User: What is the target, and where does the binder sit?

Expert: It is ribosomal RNA large subunit methyltransferase H, from candidate-phyla bacteria. The site is an exposed strand and its neighboring helices. All structures and outcomes here come from computation, not experiment.

User: Here is the target: MNINIIQIGKTKASFIRDAEHEYMKRLRPYAKINVITIKDSEKGDIKRIKEEEGRSLSAALNKLPADSIVIALDENGREFTSPQLAGYIGKKIDIGLQNITFIIGGCYGLADFVLTSAELKLSFSKLTFTHELIRPFLYEQLYRCFTLIKGKKYHY

And the starting 87-residue minibinder: QGYSAILFTENFTVEATVVEENGKPVVKIEAKDADGTVFGTYEIPVKDPEQNFEIDVENSTVVIEIHYYPDDDGDYDDIYPYVDIED

Folding the sequences together gives this model.
Amino acid sequence: MNINIIQIGKTKASFIRDAEHEYMKRLRPYAKINVITIKDSEKGDIKRIKEEEGRSLSAALNKLPADSIVIALDENGREFTSPQLAGYIGKKIDIGLQNITFIIGGCYGLADFVLTSAELKLSFSKLTFTHELIRPFLYEQLYRCFTLIKGKKYHY
Amino acid sequence: QGYSAILFTENFTVEATVVEENGKPVVKIEAKDADGTVFGTYEIPVKDPEQNFEIDVENSTVVIEIHYYPDDDGDYDDIYPYVDIED
Repeated sequence: MNINIIQIGKTKASFIRDAEHEYMKRLRPYAKINVITIKDSEKGDIKRIKEEEGRSLSAALNKLPADSIVIALDENGREFTSPQLAGYIGKKIDIGLQNITFIIGGCYGLADFVLTSAELKLSFSKLTFTHELIRPFLYEQLYRCFTLIKGKKYHY
Repeated sequence: QGYSAILFTENFTVEATVVEENGKPVVKIEAKDADGTVFGTYEIPVKDPEQNFEIDVENSTVVIEIHYYPDDDGDYDDIYPYVDIED
């Protein structure tokens, strides 16, 4: 199982990088993790930045295996409980899917054409997260999903 | 299982993959142009808790940061390095 994560710009804050590495370590037994970082745009207005980032995200998506499902992180997306998300991912694994791809927008969010191309728009909360802070939250939730799929209880 | 960090730009891609060779972790680095042609390959043995490796690509300096921590018992057998890539 491959988990592909396409993100805009490298994580800059050291405490967020530390959290990312901790949860990546926990994920390693369950999947191969591929983190694809697109160089962020420093020029233009918000609309142009979102469109350029969207084109770069689409270009990166086109380099991935064709049998990947694409999940966009979007605050206006569908919310799941941990068991519901584990059930969703578990069903994809059960039918033999080898690739799941998550896309994370930059600080201005994802362009509409990227959102409409995704198979699922996923929200962790109606609250807004910074585009860097959401990254370790995704990794933690994926870890919870894999432990639930394997029939292990999450004990904390 | 495995881990790769990839820097994707319009002009080039740099991929760092953590693999095991002869029972030891190694970071393999592959640089490709926009057409997908490989123009650089590197292998970095993991020796220290934190290592940096730099390559020059199309007037950019790409930094591969390699992080490697022992487990609670001080053992490296089940721990693979993690990598970050930036320009």

Binder Gln1 contacts target Arg28, Tyr30 and Ala31, while binder Asp78 grazes Arg28. What does p.Gln1Lys/p.Asp78Tyr do?

Expert: Computed binding goes down. Lys1 keeps those contacts and Tyr78 lies against target Lys25 and Arg28, but binder Glu86 loses its salt bridge to target Lys10. Removing an acid beside basic residues may contribute.

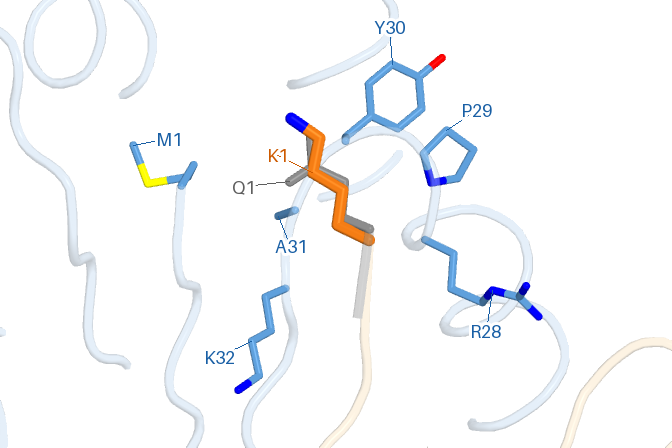
The p.Gln1Lys site near target Arg28 and Tyr30, with the old side chain gray, the new orange and target residues blue. These views use one predicted model apiece and draw its polar contacts as dashes; the discussion ignores those that don't recur across predictions.

User: And p.Thr9Val/p.Tyr80Phe? Thr9 brushes target Lys39, and Tyr80 rests on target Arg28.

Expert: This candidate comes out behind in the prediction. Val9 stays peripheral, while Phe80 shifts to target His21, Met24 and Lys25. The contacts offer no clear explanation.

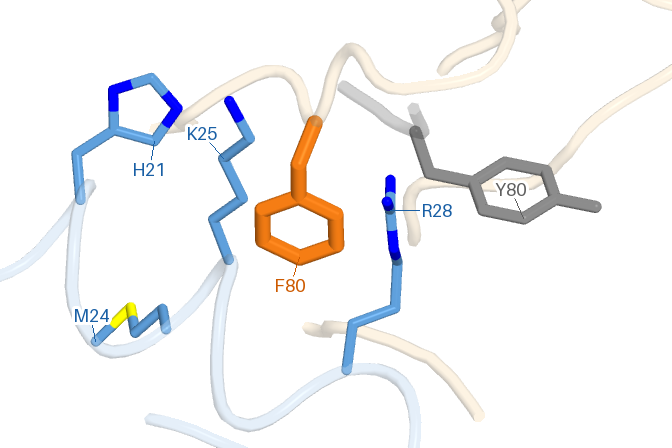
The p.Tyr80Phe site with target His21, Met24, Lys25 and Arg28.

User: Binder Phe8 nestles against target Ile38, Ala59, Ala60 and Lys63, and binder Asp84 hydrogen-bonds to target His21. What about p.Phe8His/p.Asp84Tyr?

Expert: It is less likely to bind, by the model. His8 loses Ala59 and a backbone bond to target Lys39, while Tyr84 meets target Lys10. Smaller, polar histidine probably suits the largely nonpolar patch less well.

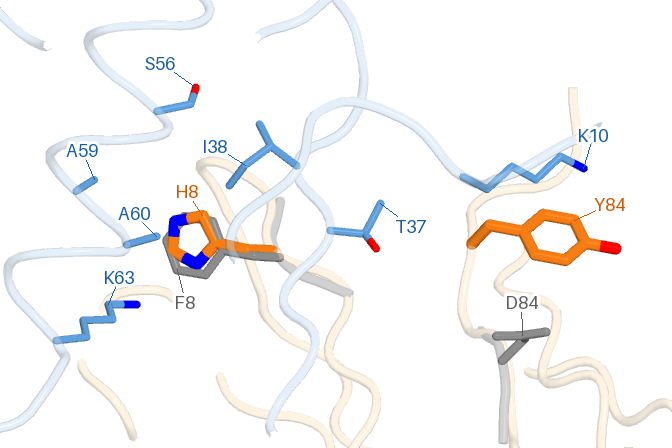
Mutations p.Phe8His/p.Asp84Tyr with target Lys10, Ile38 and Ala60.

User: What of p.Gly2Asn/p.Val18Pro? Gly2 pairs with the backbone of target Ile33, and Val18 has no lasting contact.

Expert: Computed binding goes up, so this becomes the template, the design that further mutations build on. Asn2 keeps the pairing, hydrogen-bonds to target Arg28's backbone and touches target Lys32. That may secure the strand's end, though Pro18, still without contact, could act indirectly.

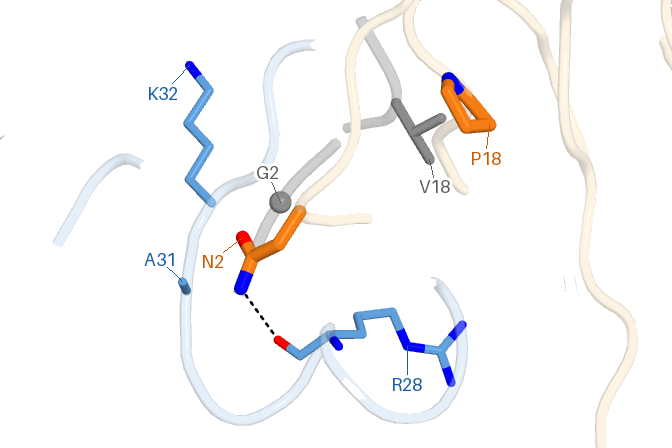
Mutations p.Gly2Asn/p.Val18Pro with target Arg28, Ala31 and Lys32.

User: In this template, Phe8 covers the same patch, while Tyr82 touches target Arg17 and hydrogen-bonds to target Glu20. How does p.Phe8Glu/p.Tyr82Leu fare?

Expert: It falls behind in the prediction. Glu8 forms a salt bridge with target Lys63 but leaves the rest of the patch, and Leu82 retains only Arg17. A charge pair apparently cannot offset these losses.

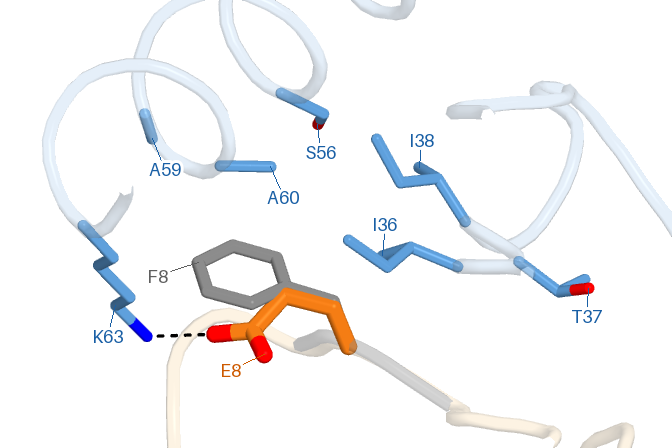
The p.Phe8Glu site with target Ile38, Ala59, Ala60 and Lys63.

User: And p.Ala5Lys/p.Asp78Glu? Ala5 skims target Val35, and Asp78 now forms a salt bridge with target Arg28.

Expert: Computed binding goes down sharply. Lys5 leans on Val35, while Glu78 loses the bridge and only grazes target His21 and Lys25. Either the lost bridge or a new positive charge near the paired strands could be responsible.

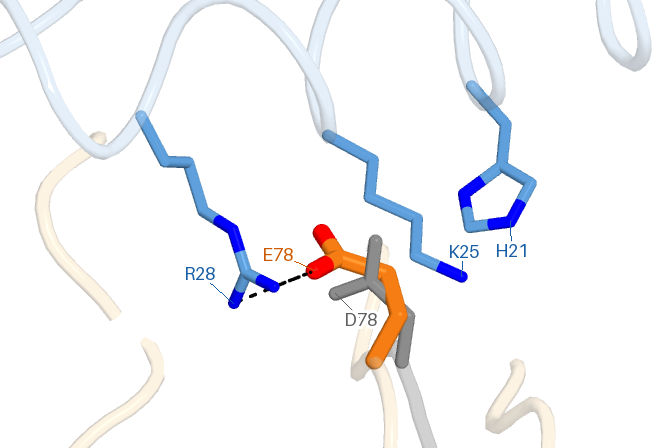
The p.Asp78Glu site with target His21, Lys25 and Arg28.

User: Binder Leu7 scarcely reaches target Thr37. What if the pair is p.Leu7Arg/p.Asp78Glu?

Expert: The candidate comes out far behind in the prediction. Yet Arg7 rests on Thr37, and Glu78 bridges to both target Lys25 and Arg28. Binder Tyr82 and Ile85 lose contacts, but that hardly explains so large a drop.

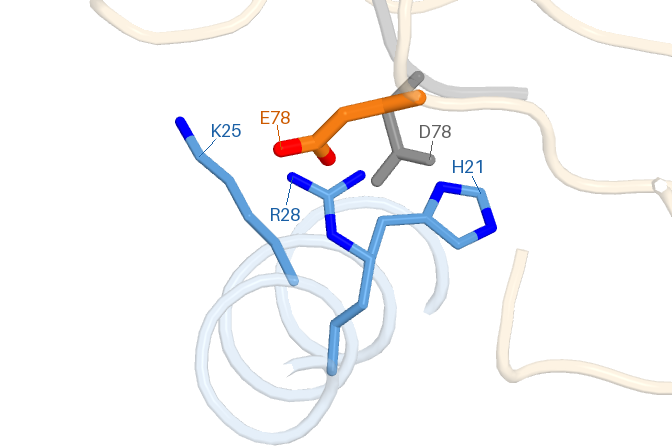
Target His21, Lys25 and Arg28 around p.Asp78Glu.

User: How about p.Tyr69Thr/p.Tyr76Trp? Tyr69 lies against target His21, and Tyr76 has no steady partner.

Expert: Computed binding is about unchanged, and the template stays. Neither new residue holds the target, suggesting that this His21 contact is dispensable here.

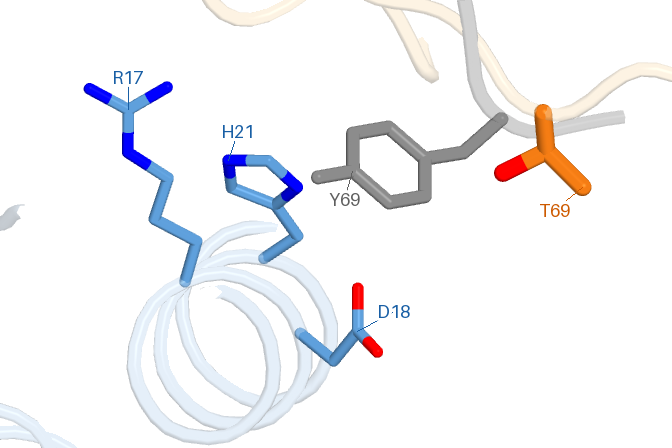
The p.Tyr69Thr site with target Arg17, Asp18 and His21.

User: Binder Gln1 now just brushes target Arg28. Binder Ile6 makes backbone bonds to target Val35 and Thr37 and sits against Ile36 between them. What follows from p.Gln1Lys/p.Ile6Val?

Expert: Binding is less likely, by the model. Lys1 grazes target Lys32, and Val6 keeps the same partners. Shorter valine may cover Ile36 less fully, although its effect is not isolated.

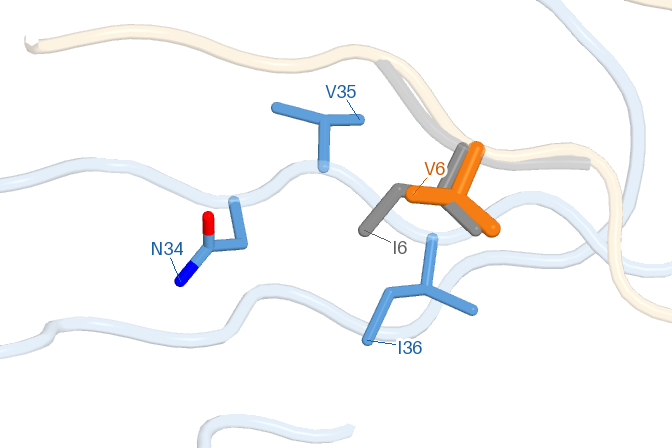
The p.Ile6Val site with target Asn34, Val35 and Ile36.

User: And p.Asp71Thr/p.Tyr76Pro? Of these binder loop residues, only Asp71 meets the target, lightly, at Lys25.

Expert: The prediction is roughly level, so neither is kept. Both positions remain peripheral, and a new salt bridge from binder Asp77 to target Arg28 brings no evident benefit.

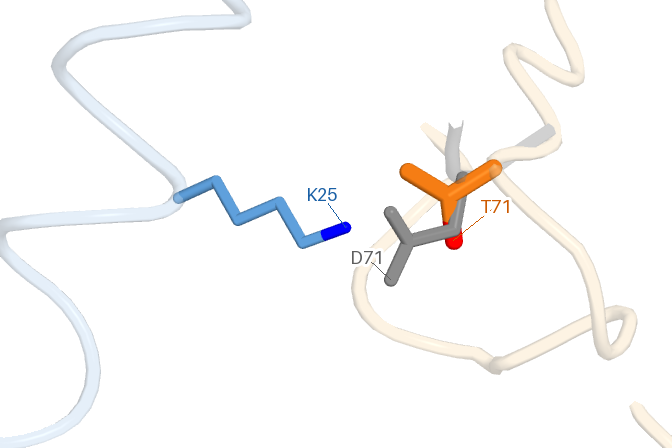
The p.Asp71Thr site beside target Lys25.

User: Binder Ala34 hydrogen-bonds through its backbone to target Lys63, and binder Ile6 still covers target Ile36. What does p.Ile6Arg/p.Ala34Gly do?

Expert: Computed binding goes down steeply. Arg6 preserves the strand contacts, but Gly34 loses its bond. Arginine is plausibly a poor partner for nonpolar Ile36, and glycine may loosen the loop.

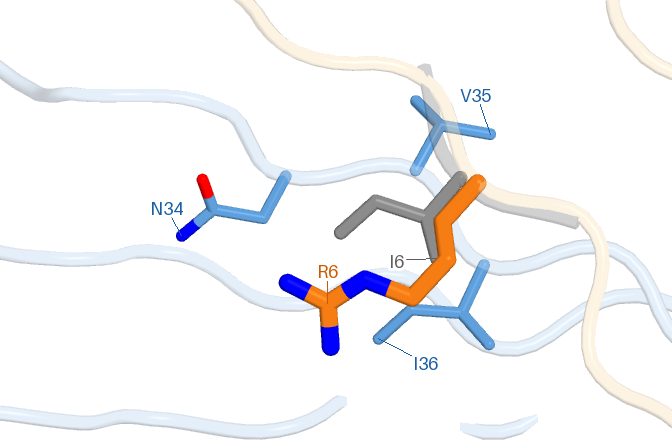
Target Asn34, Val35 and Ile36 around p.Ile6Arg.

User: What about p.Leu7Arg/p.Asp84Ser? Leu7 skims target Thr37, and Asp84 now rests on target Lys10.

Expert: It is far less likely to bind, by the model. The binder cannot be placed reliably, so no contacts can be read. Arg7 is common to two large drops, which casts suspicion on it without proving the cause.

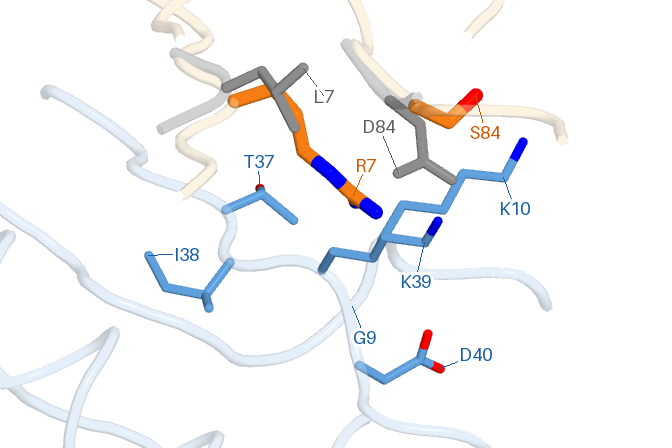
Mutations p.Leu7Arg/p.Asp84Ser with target Lys10, Thr37 and Lys39.

User: Binder Tyr80 touches target His21 and Met24, and binder Asp87 forms a salt bridge with target Lys39. How does p.Tyr80Val/p.Asp87Gln compare?

Expert: The prediction puts it behind. Val80 keeps only His21, and Gln87 lets go of the target. Reduced helix coverage and the missing charge pair could both matter.

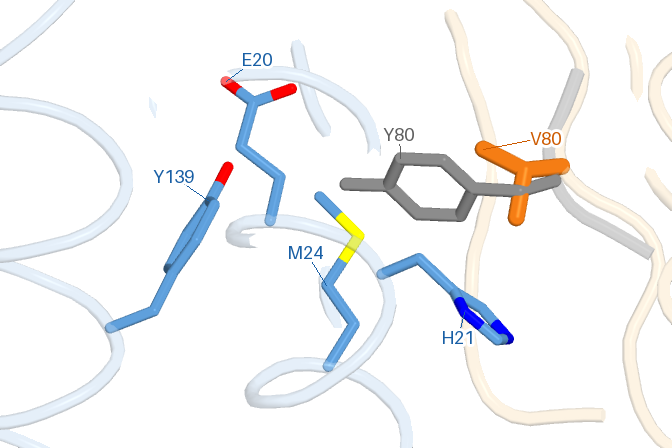
The p.Tyr80Val site with target Glu20, His21 and Met24.

User: And p.Ile6Phe/p.Phe8His, changing the residues over target Ile36 and the Ile38 patch?

Expert: Computed binding goes down a long way. Phe6 adds target Asn34, while His8 touches target Ile36 and Ala60 but gives up Ile38, Ala59 and Lys63. A ring at position 6 seemingly cannot replace phenylalanine at 8.

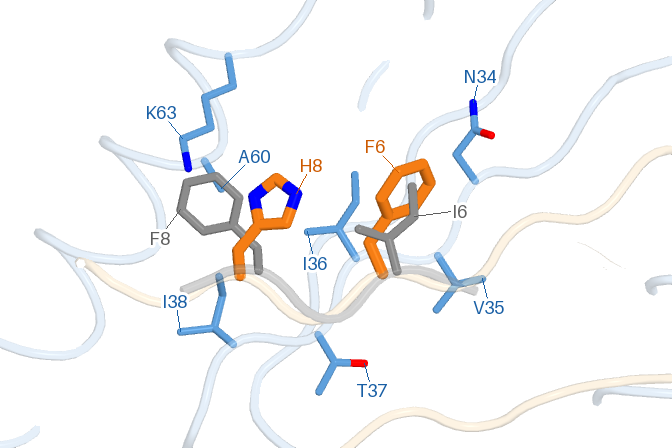
Mutations p.Ile6Phe/p.Phe8His with target Asn34, Ile36, Ile38 and Ala60.

User: What of p.Tyr82Gln/p.Asp84Tyr? Tyr82 contacts target Arg17 and Glu20, while Asp84 touches target Lys10.

Expert: It comes out ahead in the prediction and becomes the template. Gln82 hydrogen-bonds to target Thr11's backbone, Tyr84 lies against Lys10 and hydrogen-bonds to it, and binder Tyr69 gains a bond to target Asp18. A better grip on the target's loop is a likely reason. Tyr84 also appeared in a losing candidate with His8, so its company seems to matter.

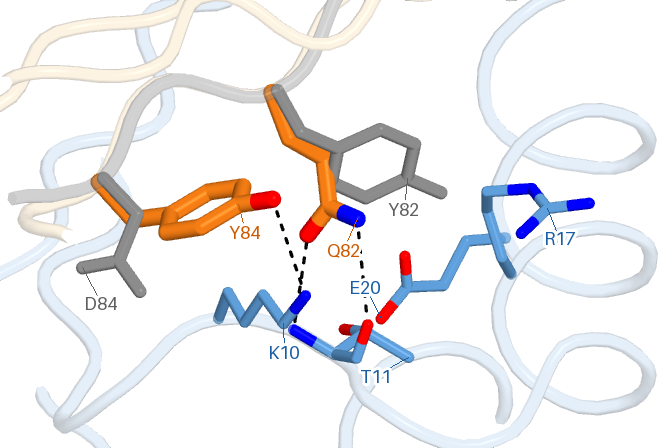
Mutations p.Tyr82Gln/p.Asp84Tyr with target Lys10, Thr11, Arg17 and Glu20.

User: On this template, Gln1 grazes target Arg28 and Phe8 holds its usual patch. What does p.Gln1Lys/p.Phe8Asp give?

Expert: Computed binding goes down. Lys1 meets target Pro29, and Asp8 bridges to target Lys63 but loses target Ile38 and Ala59. Again, charge seems a poor substitute for nonpolar contact.

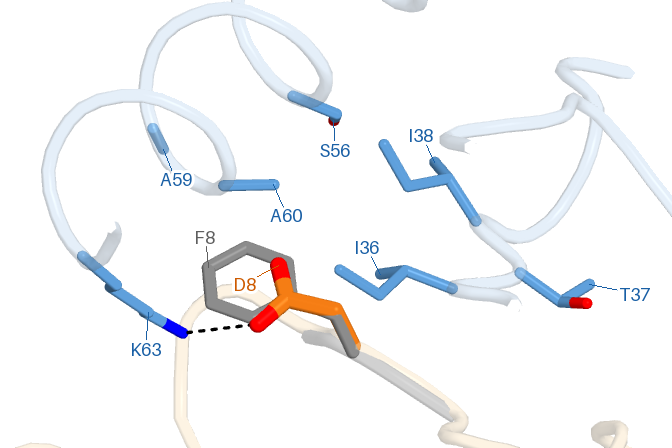
The p.Phe8Asp site with target Ile38, Ala59, Ala60 and Lys63.

User: And p.Asn2Thr/p.Glu50Lys? Asn2 engages target Arg28, Lys32 and Ile33, while Glu50 brushes target Arg17.

Expert: It is about as likely to bind, by the model, so the template stands. Thr2 keeps only the Ile33 backbone bond, and Lys50 has no steady contact. Binder Gln1 settles onto Arg28, perhaps compensating.

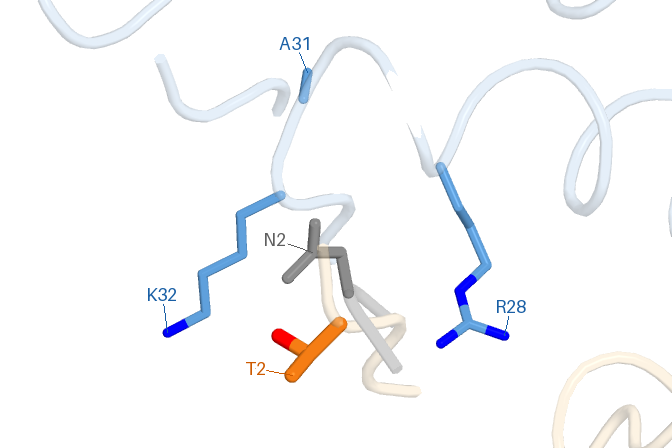
The p.Asn2Thr site with target Arg28, Ala31 and Lys32.

User: Which design is best overall?

Expert: The one carrying p.Gly2Asn/p.Val18Pro/p.Tyr82Gln/p.Asp84Tyr, which comes out far ahead of the start in the prediction, with a confidently modelled interface.

Its sequence is: QNYSAILFTENFTVEATPVEENGKPVVKIEAKDADGTVFGTYEIPVKDPEQNFEIDVENSTVVIEIHYYPDDDGDYDDIYPQVYIED

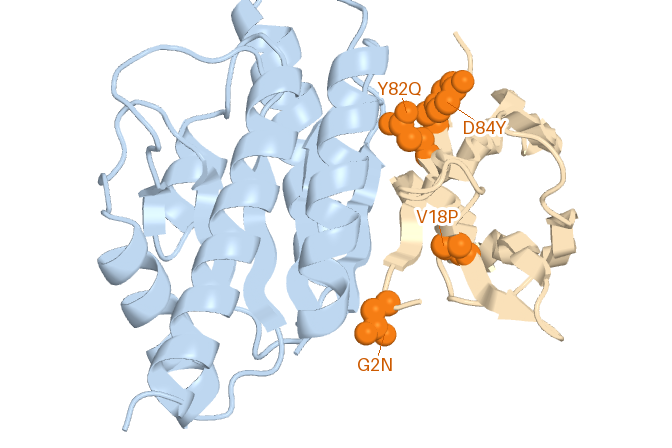
The whole complex, with the target pale blue, the binder pale orange and side chains that differ from the start as orange spheres.

User: What does this target want from a binder?

Expert: The predictions favor backbone pairing of binder positions 2, 4, 6 and 8 with target Ile33, Val35 and Thr37. Along that strand, they prefer isoleucine at 6 over target Ile36, and phenylalanine at 8 against target Ile38, Ala59, Ala60 and Lys63. Asparagine suits position 2, though threonine appears tolerated.

Beside the strand, they favor binder Gln82 and Tyr84 together, hydrogen-bonding to target Thr11 and Lys10. They also favor keeping binder Tyr80 against target His21 and Met24, and aspartates at 78 and 87 facing target Arg28 and Lys39.

They disfavor histidine or acids at binder position 8, positive charges at 1 and 5 through 7, and replacing Asp78, even with glutamate. Because every mutation comes paired with another, these preferences for single positions remain inferences.